Designing a minibinder against a DinB-like protein

The site posed a problem of mixed chemistry: acidic side chains, which are costly to bury without a partner, lay among aromatic rings and a polar stretch running from helix into loop. The target was a DinB-like domain-containing protein from unclassified Blastocatellia, possibly a single domain of it. Every structure and binding outcome described here was computed, and none was measured.

Target sequence: MGNVDSFSAEFERLHCNLIEVLNLIPEDRLYWKPFESASFLRVYSCAELIVHIGAVVEYTFNGITSNFWDDPFEWTLREHLSTHALVAEYLEEAARVRRLAFEQMTDQDLSKTLYFPNGAPSTISELLLRALSHAAHHRGQVYAYVHLFSNARLPAIDARVR

Starting binder: MELSPEDREARRLRRERRKLLEELNKITVRPFFPGEELTPEEKKRFLDLIRQIKEVTDIEKFRRFARFYYDRFPDYFGDEIRELLR

Backbone model:
């Protein structure tokens, strides 16, 4: 398994984890927040964190494939995706961008440098690692929230050997 | 909760932009990862998609996005992208 295949498998597992955990959240808990915050702090609900993960994926892979560095997070939040189906649809839209990118990517591409609009450089492997780290961080937040209202077994994060 | 008319239109434009970017990504991955060149048909399709993206994207964001193709791949796109940057 090459390095691109390893990245692709990790993004796919993260996607499947999110679809599974989304199905564990009652509809009245999608936008539930565990506490009220001060006006200067932004507290995100499960649905908002899941949308954030989709936005990280969409942003990253549109940047890699087309140099389109517009962060869709705030605009996607304004859509207020109010049902499980709408949230899952967005995750699947982001996953299609990712899968198309990985379909064309080779291990040789991972060391290539891209430039953000402000001129800052990054290799493709650094972008992928940061995107996975960011998405995994928010996955962890969602899992913690679900533990507040459910005893369900949450989807396994690590690879399993039979 | 009902979206305002302005938010509904913004959602429509953003969804259309996502569809156009998906079609563009089928073409652009190859030139960004060197070793392949666009066919004349692919170049025409690319330019048509870029023009459509301009119509559904904020002009400042569009200019930053499209300038990359002009600066990086001038042999592929040349004057057509320069016109769109106006």
């Amino acid at each position: 398994m090459g390095n691109v295949d390893s990245f692709s498998a990790e993004f796919e597992r993260l996607h499947c984890n999110l679809i599974e955990v989304l199905n564990l959240i009652p509809e009245d808990r999608l936008y539930w927040k565990p506490f009220e915050s001060a006006s200067f702090l932004r507290v995100y609900s499960c649905a908002e964190l899941i949308v954030h993960i989709g936005a990280v994926v969409e942003y990253t892979f549109n940047g890699i494939t087309s140099n389109f560095w517009d962060d869709p997070f705030e605009w996607t939040l304004r859509e207020h995706l109010s049902t499980h189906a709408l949230v899952a649809e967005y995750l699947e839209e982001a996953a299609r961008v990712r899968r198309l990118a990985f379909e064309q990517m080779t291990d040789q591409d991972l060391s290539k440098t891209l430039y953000f609009p402000n001129g800052a450089p990054s290799t493709i492997s650094e972008l992928l690692l940061r995107a996975l780290s960011h998405a995994a961080h928010h996955r962890g937040q969602v899992y913690a929230y679900v533990h507040l209202f459910s005893n369900a077994r949450l989807p396994a994060i690590d690879a399993r050997v039979r | 909760m009902e979206l305002s008319p302005e938010d509904r239109e913004a959602r429509r434009l953003r969804r259309e932009r996502r569809k156009l970017l998906e079609e563009l990504n089928k073409i652009t991955v190859r030139p960004f990862f060197p070793g392949e060149e666009l066919t004349p048909e692919e170049k025409k399709r690319f330019l048509d998609l870029i023009r459509q993206i301009k119509e559904v994207t904020d002009i400042e964001k569009f200019r930053r996005f499209a300038r990359f193709y002009y600066d990086r791949f001038p042999d592929y796109f040349g004057d057509e992208i320069r016109e769109l940057l106006r």

The 86-residue binder met the target mainly through its long helix 1, supported by helix 3. All swaps were made in the binder, and the starting design served as the first lead.

Trial 1. Phe32Val+Phe65Met changed a helix 1 residue with no steady target contact and a helix 3 ring lying against the target's Ser66 and Phe68. The binder was predicted to bind far more loosely, and the starting design stayed. No reliable placement emerged for the variant, so contacts could not explain the loss.

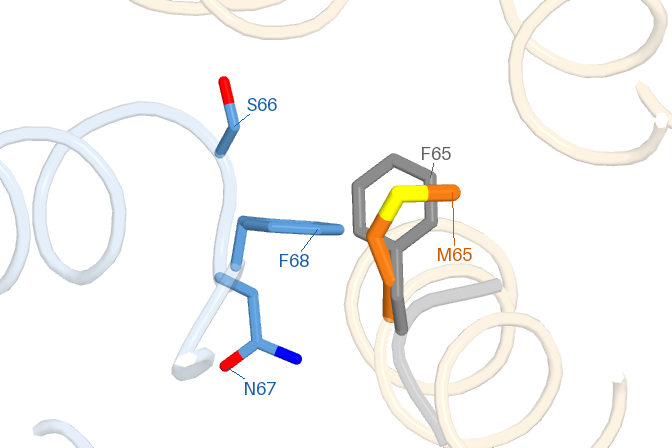
Phe65Met overlaid on the earlier design's pose near target Ser66, Asn67 and Phe68, with the old side chain gray, the new one orange and target residues blue. Each close-up shows one of several predicted models, with close polar atoms joined by dashes; the description keeps to bonds found in a majority of the models.

Trial 2. Leu21Met+Pro34Arg altered helix 1, where Leu21 touched target Phe68 and Pro34 had no steady partner. The variant performed far better in prediction and became the current lead. Met21 reached the target's Asn62 as well as Phe68, Arg34 grazed its Gln104, and binder Phe33 settled against target Gln104 and Met105. Methionine's reach or the removal of a helix-disrupting proline may have helped.

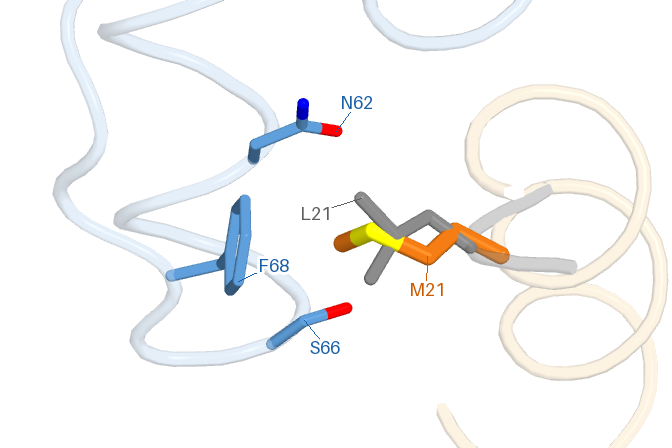
Leu21Met with target Asn62, Ser66 and Phe68.

Trial 3. Arg18Asn replaced a helix 1 arginine that formed salt bridges with target Glu58 and Glu93, hydrogen-bonded to Thr76 and leaned on Tyr90. Predicted binding weakened greatly, and the swap was dropped. Asn18 hydrogen-bonded to target Glu58 and Asn62, but a short, neutral amide probably could not serve this acidic patch.

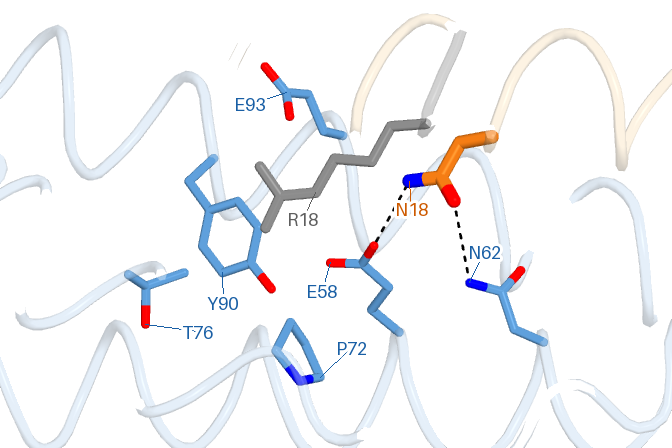
Arg18Asn with target Glu58, Asn62, Tyr90 and Glu93.

Trial 4. Glu22Gln+Arg30Lys+Arg34Pro changed helix 1, where Glu22 paired with target Arg96, Arg30 rested on Gln104 and Arg34 brushed it. The modelled binder held more loosely, so the current lead remained. Lys30 kept its contact, while Gln22 only grazed target Glu93 and Pro34 only Lys112. An uncompensated loss of the salt bridge or the returning proline could have been responsible.

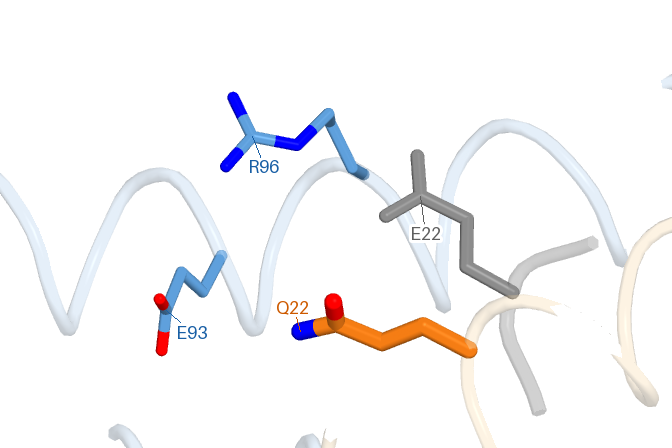
Glu22Gln with target Glu93 and Arg96.

Trial 5. Arg11Leu replaced a helix 1 residue that lay against target Glu79 without a salt bridge. The variant was predicted to outperform the current lead and took its place. Leu11 kept that contact and added target Trp75, suggesting that a compact hydrocarbon beside the indole ring was more useful here than a charge.

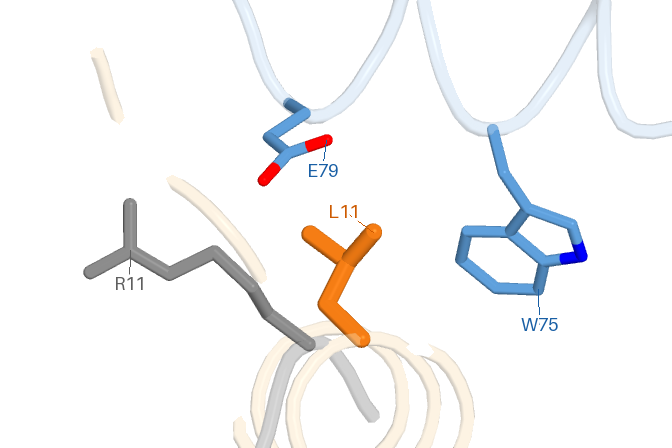
Arg11Leu with target Trp75 and Glu79.

Trial 6. Phe33Leu removed a ring late in helix 1 that covered target Gln104, Met105 and Asp109. Computed binding weakened, and phenylalanine stayed. Leu33 made only a backbone hydrogen bond to target Lys112, so the smaller side chain apparently could not span the same surface.

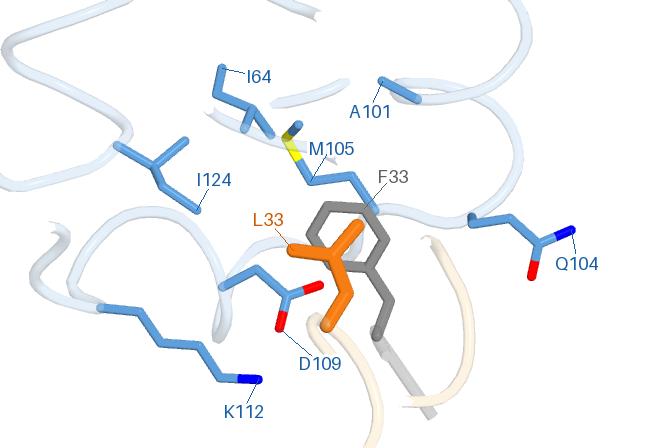
Phe33Leu with target Gln104, Met105, Asp109 and Lys112.

Trial 7. Glu22Phe+Tyr69Phe+Phe73Tyr touched three regions. In helix 1, Glu22 paired with target Arg96 but sat near the like-charged Glu93; in helix 3, Tyr69 touched and hydrogen-bonded to target Ser66; in a loop, Phe73 had no steady partner. Predicted binding tightened, and all three swaps entered the current lead. Phe22 lay against target Arg96 and Val97, Phe69 still touched Ser66, and Tyr73 remained unpartnered. Trading repulsion for nonpolar contact at position 22 was a plausible cause, though it was never isolated.

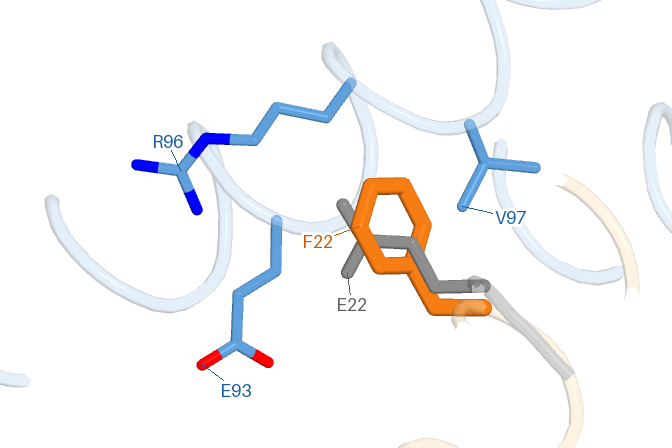
Glu22Phe with target Glu93, Arg96 and Val97.

Trial 8. Arg64Asp changed a helix 3 residue that touched target Pro117 and made a backbone hydrogen bond to Asn67. The variant fared worse than the current lead in prediction and was set aside. Asp64 kept the hydrogen bond but lost Pro117, probably because it was too short.

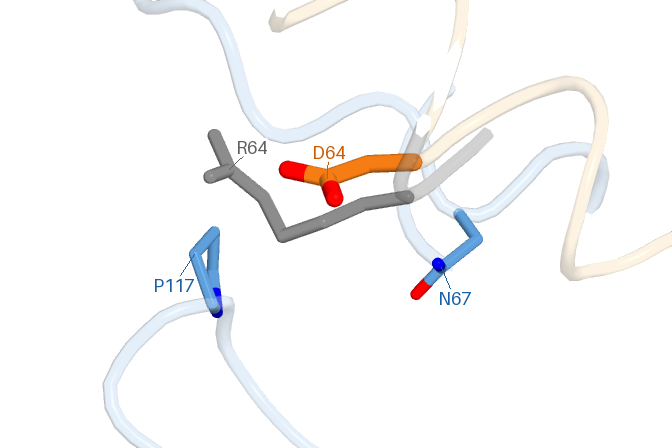
Arg64Asp with target Asn67 and Pro117.

Trial 9. Met21Phe exchanged the helix 1 side chain lying against target Asn62 and Phe68. Predicted binding weakened, so methionine was retained. Phe21 touched target Ser66 and Phe68 but missed Asn62, and binder Asn25 lost its hydrogen bond to that residue. A rigid ring seemed to fit less well than a flexible chain.

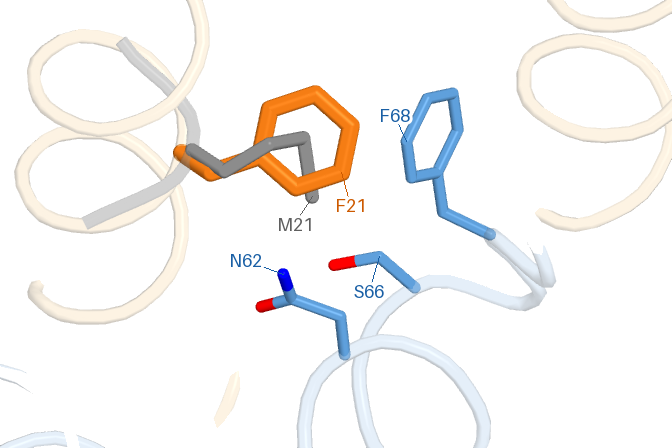
Met21Phe with target Asn62, Ser66 and Phe68.

Trial 10. Phe65Met, now alone, replaced the helix 3 ring against target Ser66 and Phe68. The binder was expected to bind about as before, and the current lead was kept. Met65 held only Ser66, so the ring appeared dispensable. This pointed to Phe32Val, or the combination, in trial 1, although the surrounding sequence had since changed.

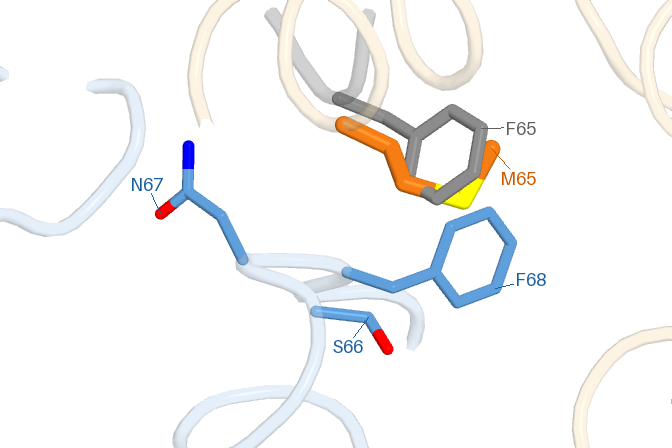
Phe65Met with target Ser66, Asn67 and Phe68.

Trial 11. Asp7Arg+Phe65Glu altered a helix 1 salt bridge to target Arg78 and the same helix 3 ring against Ser66 and Phe68. The variant performed far worse in prediction and was discarded. Arg7 found no steady partner, and Glu65 sat close to target Asp70. The broken ion pair and the new repulsion may both have contributed.

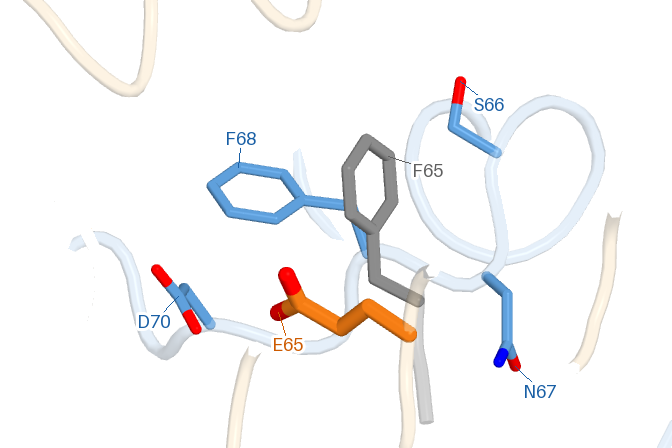
Phe65Glu with target Ser66, Phe68 and Asp70.

Trial 12. Arg15Val removed a helix 1 residue that formed a salt bridge with target Glu79. Computed binding weakened, and arginine stayed. Val15 scarcely reached Glu79, suggesting that this position needed length and positive charge.

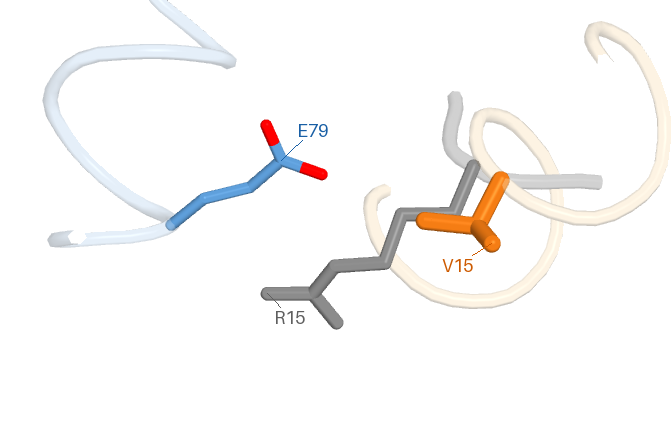
Arg15Val with target Glu79.

Trial 13. Leu11Arg+Arg14Lys+Phe33Tyr ran along helix 1. Leu11 touched target Trp75, Arg78 and Glu79; Arg14 paired with Glu58 and lay on Trp75; Phe33 covered Ala101, Gln104, Met105 and Asp109. Modelled binding became far looser, and none of the swaps was kept. Arg11 paired with target Glu79 but approached the like-charged Arg78, Lys14 bridged Glu58 and Asp70, and Tyr33 lost Ala101. Both Arg11 and Lys14 left Trp75, which may have outweighed the added salt bridges, though no single swap could be blamed.

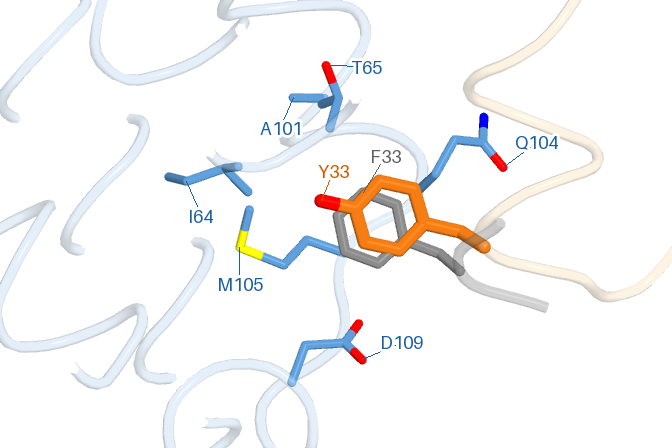
Phe33Tyr with target Ala101, Gln104, Met105 and Asp109.

Trial 14. Arg82Glu reversed a charge in helix 4, at a position with no steady target contact. The variant was predicted to fall short of the current lead and was dropped. Glu82 also had no partner, so the contacts offered no explanation.

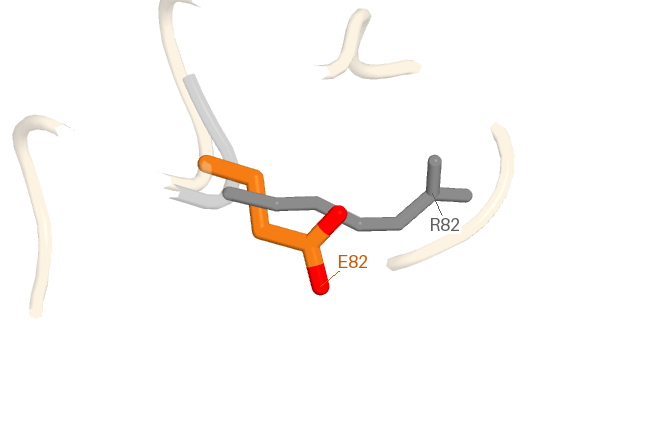
Arg82Glu, with no target residue close enough to be drawn.

Trial 15. Arg14Ala trimmed the helix 1 side chain that paired with target Glu58 and lay against Trp75. Predicted binding weakened, and the current lead stood. Ala14 still touched Trp75, and binder Arg18 took up a salt bridge to target Glu58, but this apparently did not make up for the missing arginine.

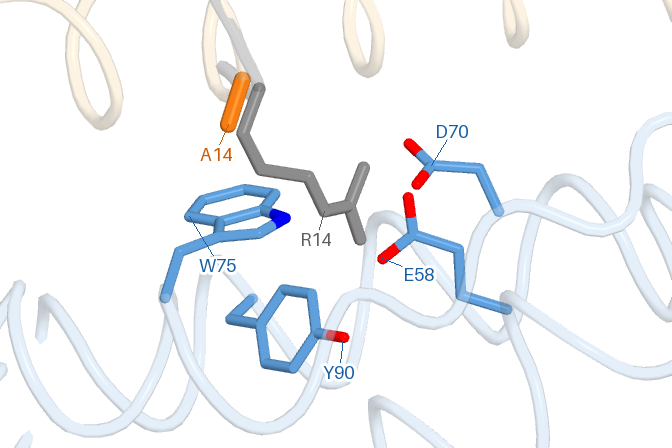
Arg14Ala with target Glu58, Asp70, Trp75 and Tyr90.

Trial 16. Arg17His+Phe32His+Arg34Gln changed helix 1, where Arg17 touched target Phe68 and paired with Asp70, Phe32 grazed Ile64 and Thr65, and Arg34 hydrogen-bonded to Gln104. The binder was expected to bind more loosely, and the swaps were not adopted. His17 kept only target Phe68, while His32 and Gln34 hydrogen-bonded to the target backbone at Ile64 and Gln104, respectively. The lost Asp70 salt bridge was a likely but untested cause.

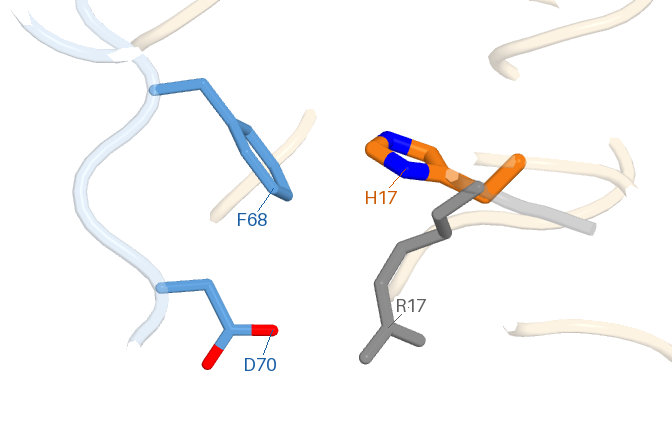
Arg17His with target Phe68 and Asp70.

The best design overall came from trial 7 and carried Arg11Leu+Leu21Met+Glu22Phe+Pro34Arg+Tyr69Phe+Phe73Tyr. It was predicted to bind far better than the start, with a confidently modelled interface.

Final binder: MELSPEDREALRLRRERRKLMFELNKITVRPFFRGEELTPEEKKRFLDLIRQIKEVTDIEKFRRFARFFYDRYPDYFGDEIRELLR

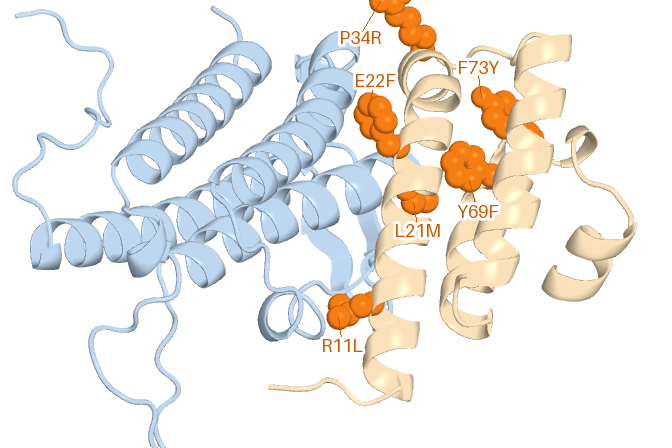
The whole final complex, with the target pale blue, the binder pale orange and side chains differing from the start as orange spheres.

The predictions favored long, positive side chains at binder positions 14, 15 and 18, facing the target's Glu58, Glu79 and Glu93. They favored nonpolar contact alongside them: leucine at 11 against target Trp75, flexible methionine at 21 against Asn62 and Phe68, and phenylalanine at 33 over Gln104 and Met105. Binder Arg64 was also worth keeping, probably for its reach to target Pro117, while position 65 accepted phenylalanine or methionine. Evidence from combined swaps alone supported binder Asp7 opposite target Arg78, Arg17 opposite Asp70, and Phe22 against Arg96 and Val97.

The predictions argued against shortening the interface arginines, putting a ring at 21 or shrinking the one at 33, and, less directly, against setting like charges together or placing proline at 34. They also advised caution with residues that lacked a target contact, such as binder Arg82.